The target is the Nudix hydrolase domain of RNA pyrophosphohydrolase from Coxiella burnetii.

Target sequence: GFRLGVGMVIMNRQGELLWGRRVGNPDAWQFPQGGLLPNETLREALNRELDEEVGLSPHDVIYLRETRQWISYRLPKKFRRPEHRGPVCIGQRQKWFLLQFTGKDDAISLDHCSQPEFDQWRWVDYWYPVDHVVEFKRDVYQKVLT

Starting binder: MVEWVSDSPEDDRLYARAAALSRRARRLGQEALRDGRRRSRRRKLRKMGRIERALRRAKRRLERNGSVLALAVRAMILGLQRQKRRVAAASQ

Predicted complex (target, then binder):
């Protein structure tokens, strides 16, 4: 089935975007994202993922926009869990948020939870993610940035 | 096109126009970086400049309306300015 989640584009005052490298997949860089927990609102999921993935609180950002519809993409088969190893996730359905970071860079922390999602982060040019994210996410990233 | 949750039709129209212009400017910049001809790159830079001015007008309108969407348009402008510098530096 499809996993429900949130994604976030975090922009600094220079118009650069927060870009993270996934733990365990050293060439996989992406925007912060994560799945919804049961009975969680979208804003609760956003705030939890901000904390877990990049160590930020709601006070570190200004909410700009969120998407009205769920935005979907499918995982290519090679990125899916083998069927004999439990439920198969065939894709993601995500609500996306645009946020303005207002803090100092030292507020960003990748080790704020016991199982970090990212092991590196950096600011990148506004259009860099569309050209450098894994191909199956490119359409979603173009949609949320334009 | 992605639909966004909104409280203001005017601000939505301003943002949507800015986003469309920003996407066009990105394509121009990508094409210009791959174009080996100086005249063609210069023409694309001029078009990107006209787009930047339109984005600045949209940002100022959003600011007058008190809309936080001005921050997103500002990010688009700064990204476009950086891309223009990359295209200009590639023009030798």
């Amino acid at each position: 089935g499809f996993r429900l989640g949130v994604g976030m584009v975090i922009m600094n005052r220079q118009g650069e975007l927060l870009w993270g490298r996934r733990v365990g997949n050293p060439d996989a860089w992406q925007f912060p994202q994560g799945g919804l927990l049961p009975n969680e609102t979208l804003r609760e999921a956003l705030n939890r993922e901000l904390d877990e993935e990049v160590g930020l609180s709601p006070h570190d950002v200004i909410y700009l926009r969120e998407t009205r519809q769920w935005i979907s993409y499918r995982l290519p088969k090679k990125f899916r869990r083998p069927e004999h190893r439990g439920p198969v996730c065939i894709g993601q359905r995500q609500k996306w948020f645009l946020l303005q970071f207002t803090g100092k860079d030292d507020a960003i922390s990748l080790d704020h939870c016991s199982q970090p999602e990212f092991d590196q982060w950096r600011w990148v040019d506004y259009w860099y993610p569309v050209d450098h994210v894994v191909e199956f996410k490119r359409d979603v990233y173009q949609k949320v940035l334009t | 096109m992605v639909e966004w949750v909104s409280d203001s039709p005017e601000d939505d129209r301003l943002y949507a126009r800015a986003a469309a212009l920003s996407r066009r400017a990105r394509r121009l910049g990508q094409e210009a970086l791959r174009d080996g001809r100086r005249r063609s790159r210069r023409r694309k830079l001029r078009k990107m400049g006209r787009i930047e001015r339109a984005l600045r007008r949209a940002k100022r309108r959003l600011e007058r309306n008190g809309s936080v969407l001005a921050l997103a348009v500002r990010a688009m402008i700064l990204g476009l300015q950086r891309q223009k510098r990359r295209v200009a530096a590639a023009s030798q």

All structures and binding effects here come from computation rather than experiment.

## Design 1: W4N/S6W/R23Y

What happens with W4N/S6W/R23Y, which changes the binder's N-terminal loop and helix 1?

Result: It ranks about level with the starting binder, which remains the current lead. Binder W4 rests against target R65, E66, T67 and V144, whereas neither N4 nor W6 finds a stable partner. Binder Y23 keeps the arginine's contact with target Q142 and adds W127. That gain may offset the loop's losses, or the loop may contribute little.

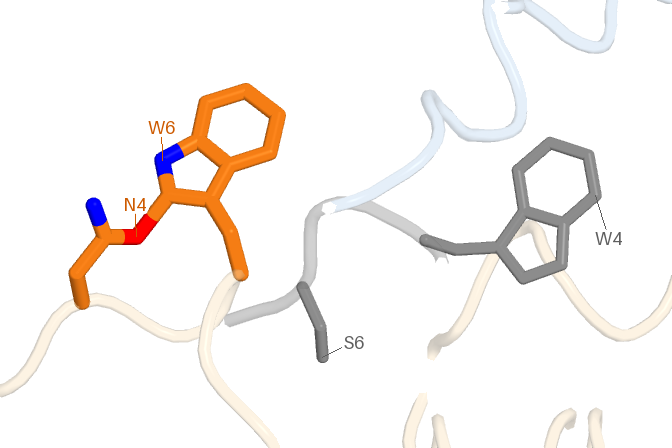
W4N and S6W, with old side chains gray and new ones orange; target residues, otherwise blue, are too distant to appear. Throughout, dashed lines are the polar contacts of just the one model drawn; the text follows the consensus of the predictions, so the two can differ.

## Design 2: V2T/W4D/A19E

How does the binder respond to V2T/W4D/A19E, a more polar set of side chains?

Result: Binding is predicted to weaken sharply. In the current lead, V2 touches target T67, I71 and K143, W4 lies along the stretch around target E66, and A19 in helix 1 meets target T146. The variant cannot be placed reliably, so its contacts are unknown. Putting acids at nonpolar contacts may be costly, but no single substitution can be blamed.

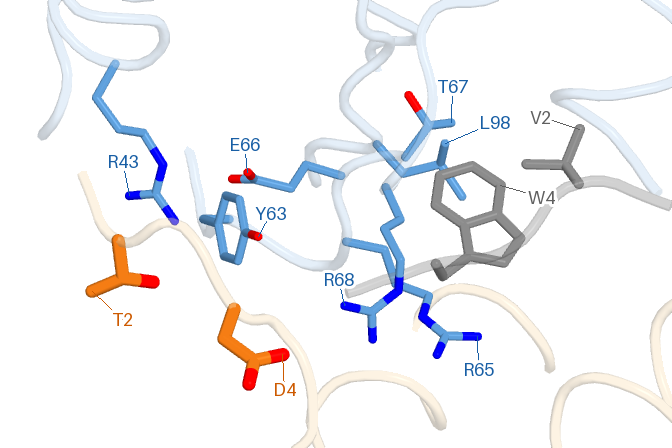
W4D and V2T overlaid on the earlier pose, near target R65, E66 and T67.

## Design 3: V68F/L69D/L78Y

What does V68F/L69D/L78Y do along binder helix 3?

Result: This design ranks far worse than the current lead. Binder V68, L69 and L78 originally sit against target L64, R65 and Q14, respectively, and no dependable arrangement emerges for their replacements. The larger rings might crowd the interface, or the aspartate might remove useful nonpolar surface.

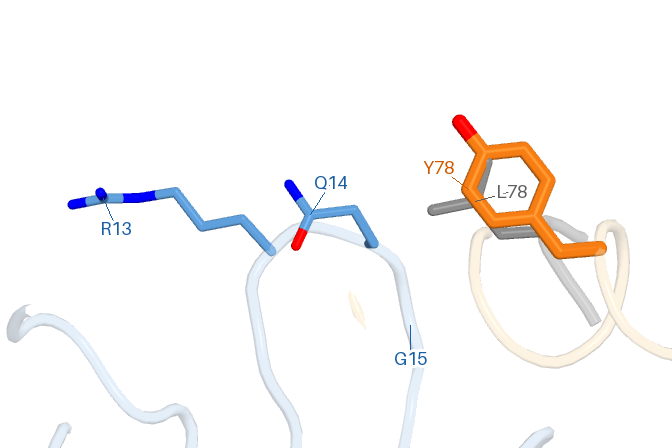
L78Y beside target R13, Q14 and G15.

## Design 4: A75L/R82H/Q83D

Further along helix 3, what is the effect of A75L/R82H/Q83D?

Result: The combination is predicted to be very harmful. Binder A75 fits against target M11 and G15, while R82 hydrogen-bonds to the backbone of target Q14 and G15 and forms a salt bridge with D125. Binder Q83 has no consistent partner. The variant's placement is uncertain, but leucine may be too large for the alanine's space, and histidine lacks arginine's reach and dependable charge.

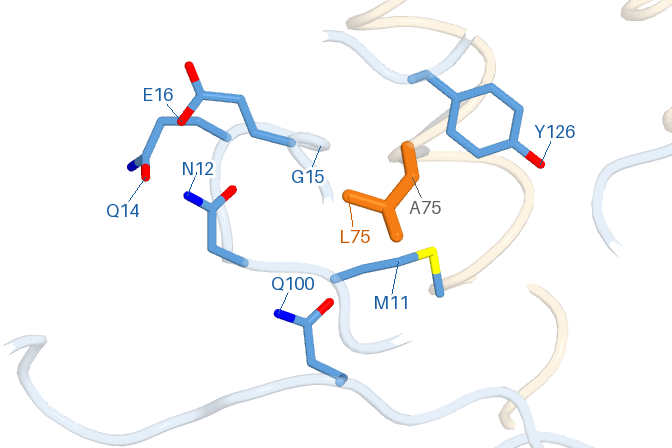
A75L overlaid on the earlier pose, among target M11, G15 and Y126.

## Design 5: R26Y

What follows when R26Y exchanges a charge for an aromatic ring in helix 1?

Result: R26Y is predicted to strengthen binding and becomes the current lead. Binder R26 lies against target W127 and pairs with D131. Tyrosine gives up that salt bridge but keeps the tryptophan contact, and binder R82 gains a contact with target E16. The ring may suit the surface of W127, though the contacts alone do not settle why it wins.

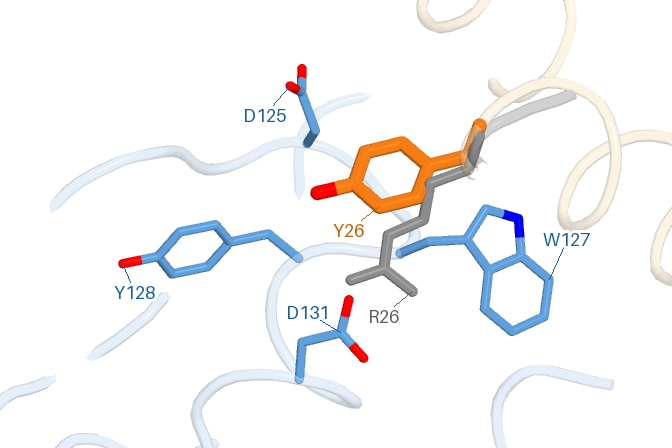
R26Y near target W127, Y128 and D131, with the old binder overlaid on the new pose.

## Design 6: M1H

Does M1H, at the very beginning of the binder, make a difference?

Result: The ranking hardly moves, and the current lead stays. Neither methionine nor histidine holds a lasting contact with the target. A salt bridge appears elsewhere, between binder R27 and target D131, without evident benefit.

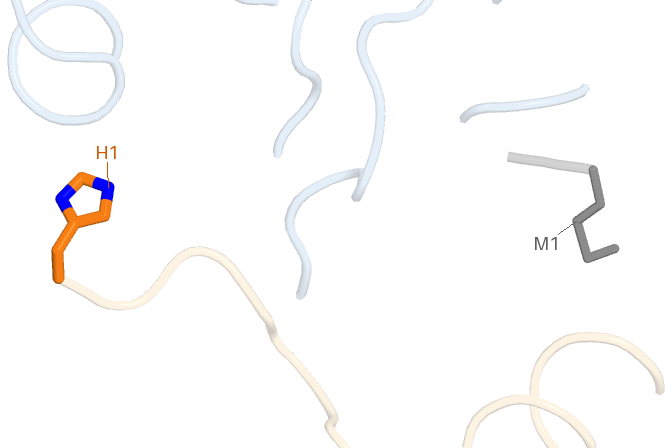
M1H with the old binder overlaid on the new pose and no target residue close enough to show.

## Design 7: M76Q

How does M76Q, a polar side chain of similar length in helix 3, compare?

Result: It comes out ahead in the prediction and joins R26Y in the current lead. Binder M76 touches target Y126, while Q76 reaches both Y126 and W127. Helix 1 adjusts too: binder A19 meets target W127, binder Y26 meets target Y128, and binder Y15 leaves target R65 to hydrogen-bond with the backbone of L145. The benefit plausibly reflects both helices settling around this aromatic patch.

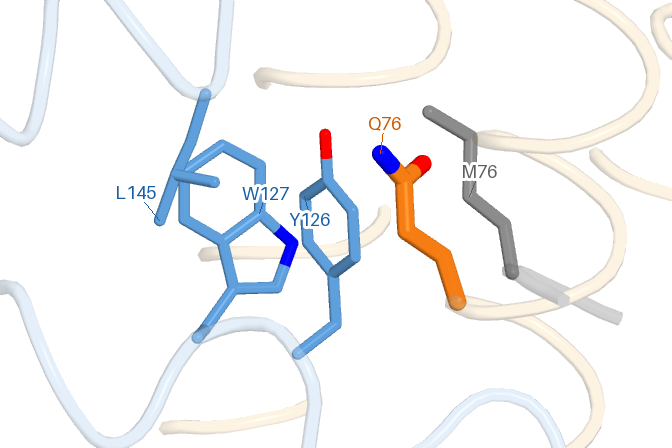
M76Q alongside target Y126, W127 and L145.

## Design 8: Y26L

What if Y26L replaces the ring with a branched, nonpolar side chain?

Result: Y26L is predicted to impair binding severely. Leucine still touches target W127 but loses the tyrosine's contact with Y128, and binder Q76 loses its own contact with target W127. In this setting, leucine seems to disturb the fit around the aromatic patch beyond its own position.

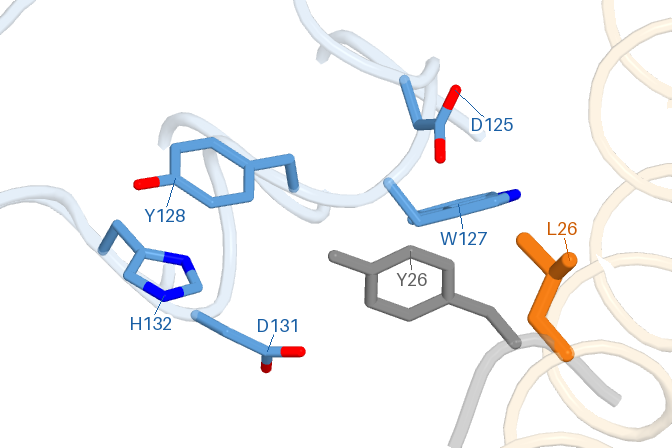
Y26L facing target W127, Y128 and D131.

## Design 9: D7E

What comes of D7E, which lengthens an acidic side chain in the binder's loop?

Result: The substitution is predicted to be harmless but brings no gain, so it is not kept. Both aspartate and glutamate form a salt bridge with target R65, suggesting that this pairing tolerates either length.

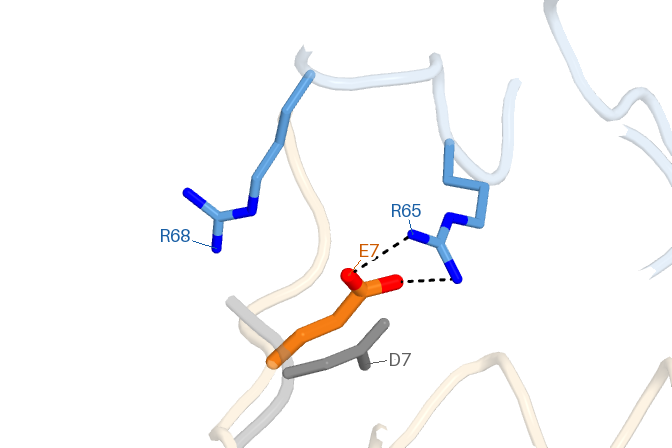
D7E near target R65 and R68.

## Design 10: W4F/Y26S/L69H

Where does W4F/Y26S/L69H land, with changes in the loop and both contacting helices?

Result: It ranks better, and all three substitutions enter the current lead. Binder W4 had been touching target Y63 and R65, whereas F4 only grazes L64. Binder S26 keeps target W127 but loses Y128, and H69 just brushes target R65, where leucine made firmer contact.

Elsewhere, binder Q30 gains a hydrogen bond to target D131, and binder V68 reaches target R65. Binder R23, R27 and A75 lose their links to target Q142, D131 and M11, respectively. These mixed changes do not readily explain the improvement, and no substitution can take individual credit.

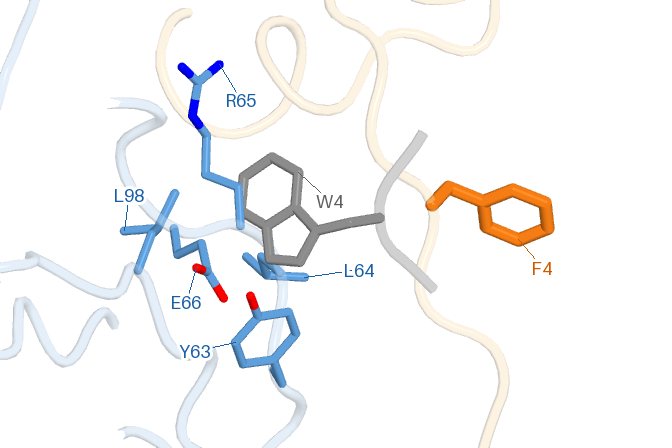
W4F beside target Y63, L64 and R65.

## Design 11: E3Q/S22I/Q76W

How does the interface take E3Q/S22I/Q76W?

Result: The design falls far behind in the prediction. Binder S22 in helix 1 hydrogen-bonds to target W127, while I22 offers only nonpolar contact. Binder W76 retains target Y126 but loses W127, and Q3 skims target Y63 where E3 had no regular partner. The binder shifts, and its Y15 loses hydrogen bonds to target Y126 and L145. Added bulk at 22 and 76 may disrupt a close polar fit.

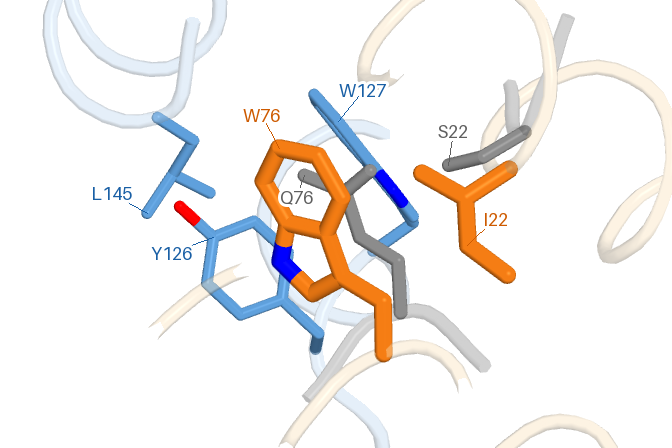
Q76W and S22I around target Y126, W127 and L145.

## Design 12: R23M

What happens when R23M removes a charge from helix 1 but keeps a long side chain?

Result: Predicted binding is about the same, and the current lead keeps R23. Arginine lies against target W127 and V130 and forms a salt bridge with D131; methionine touches W127 and Q142. Binder R27 now pairs with target D131, which may compensate.

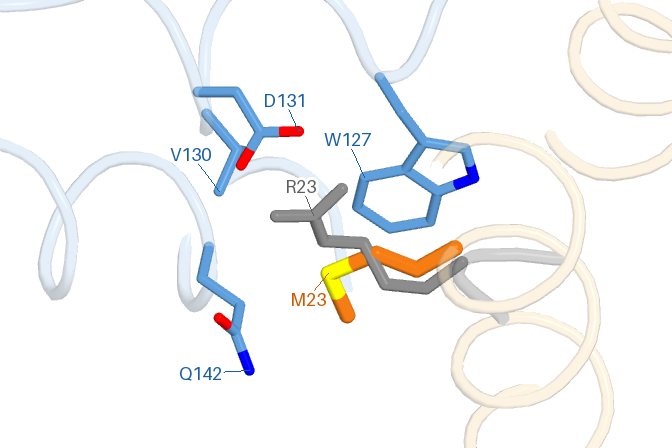
R23M among target W127, V130, D131 and Q142.

## Design 13: S26V/R82L/R86N

What is the effect of S26V/R82L/R86N, spread over helices 1 and 3?

Result: These substitutions are predicted to weaken binding and are dropped. Binder R82 and R86 both form salt bridges with target D125, and R82 also touches target E16 and hydrogen-bonds to the Q14 backbone. Binder L82 scarcely reaches target D125, N86 has no stable contact, and V26 makes less contact with target W127 than serine does. Lost charge pairing is a likely cause, though valine may contribute.

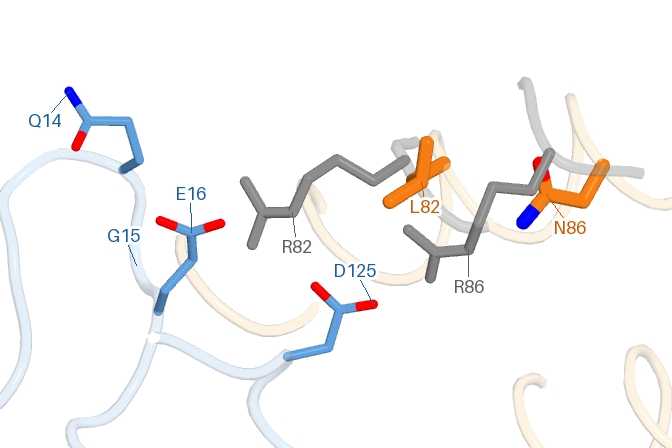
R82L and R86N near target Q14, E16 and D125.

## Design 14: E3N

Does E3N, which removes a negative charge from the binder's loop, change anything?

Result: It ranks alongside the current lead, which stays in place. Neither glutamate nor asparagine engages the target consistently, so the charge appears dispensable.

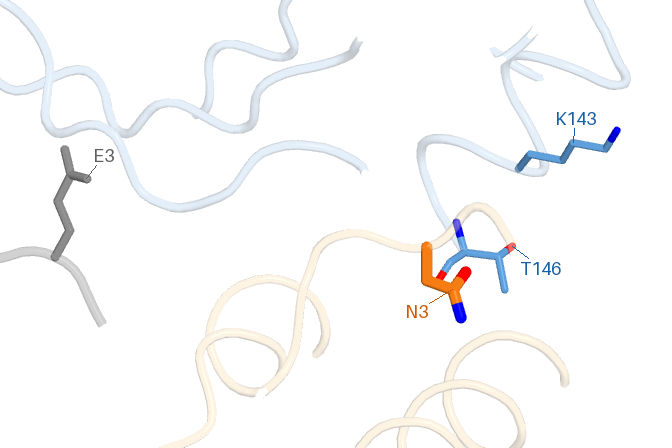
E3N with target K143 and T146, the old binder overlaid on the new pose.

## Design 15: E3I

What about E3I, a hydrophobic choice at the same position?

Result: The predicted effect is neutral, and E3 is retained. Isoleucine also finds no lasting partner, which fits a position that adds little to this interface.

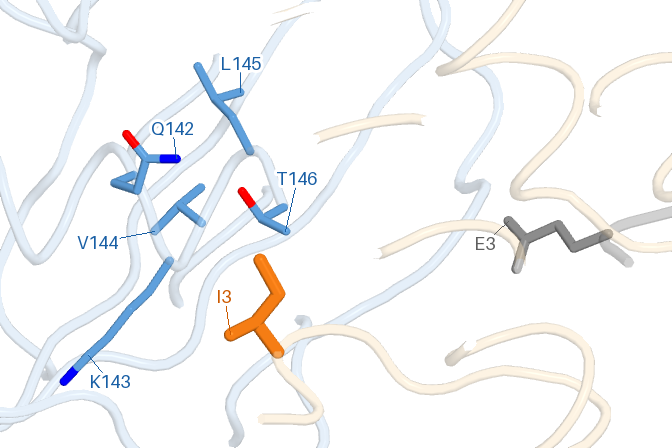
E3I near target Q142 through T146, the old binder overlaid on the new pose.

## Design 16: F4W/D7E/S26Y

How does F4W/D7E/S26Y fare, bringing back two earlier aromatic residues along with the longer acid?

Result: It comes out roughly even in the prediction and is not adopted. Unlike F4, binder W4 spreads over target R65, E66, T67, V144 and T146, with a backbone hydrogen bond to R68. Binder Y26 adds target Y128, and either acid at binder position 7 only grazes target R68. Meanwhile, binder R23 and Q30 let go of target D131, so gains and losses may cancel.

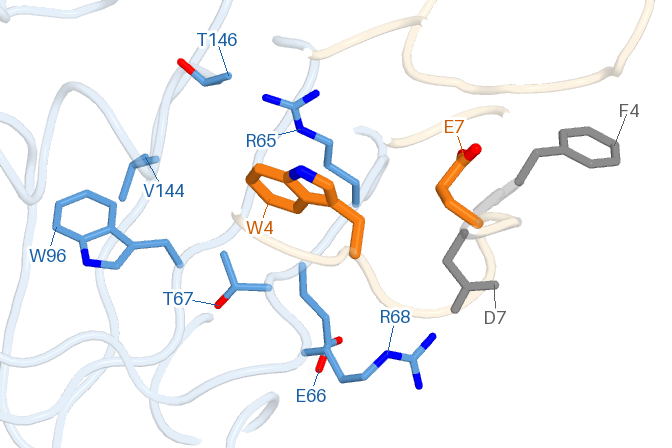
F4W and D7E near target R65 through R68, the old binder overlaid on the new pose.

## What this target wants

The best overall is design 10, which carries W4F/R26S/L69H/M76Q relative to the starting binder and ranks far better than it.

Final sequence: MVEFVSDSPEDDRLYARAAALSRRASRLGQEALRDGRRRSRRRKLRKMGRIERALRRAKRRLERNGSVHALAVRAQILGLQRQKRRVAAASQ

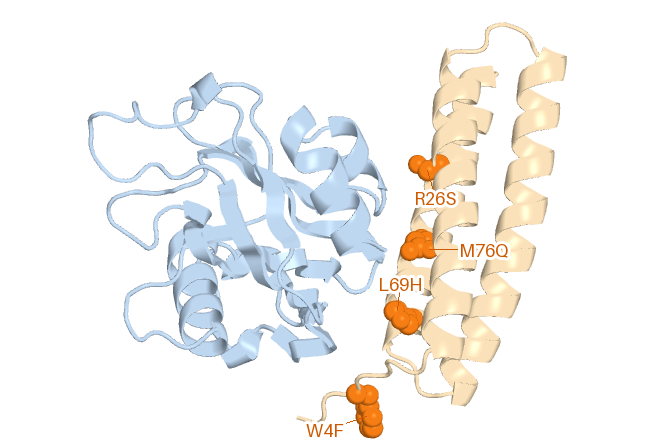
The final complex, with the target pale blue, the binder pale orange and side chains that differ from the start as orange spheres.

The predictions favor two helices fitted closely around target Y126 and W127. Glutamine at binder position 76 has direct support from a single substitution. Around it sit a small A19 and the hydrogen-bonding Y15 and S22, while binder R23 and Q30 engage target D131. Position 23 also accepts methionine. Position 26 follows no simple size rule: tyrosine beats arginine, leucine does far worse than tyrosine, and serine appears in the best combination.

Along helix 3, the favored design places nonpolar V68 and L71 against target L64, a small A75 against target G15, and L78 against target Q14. Arginines at binder positions 82 and 86 complement target D125.

The predictions disfavor combinations that add bulk at binder positions 22, 68, 75, 76 or 78, put acids at 4, 19 or 69, or remove those arginines, although these effects are not isolated. The N-terminal loop tolerates several other substitutions, and more contact there does not necessarily improve predicted binding.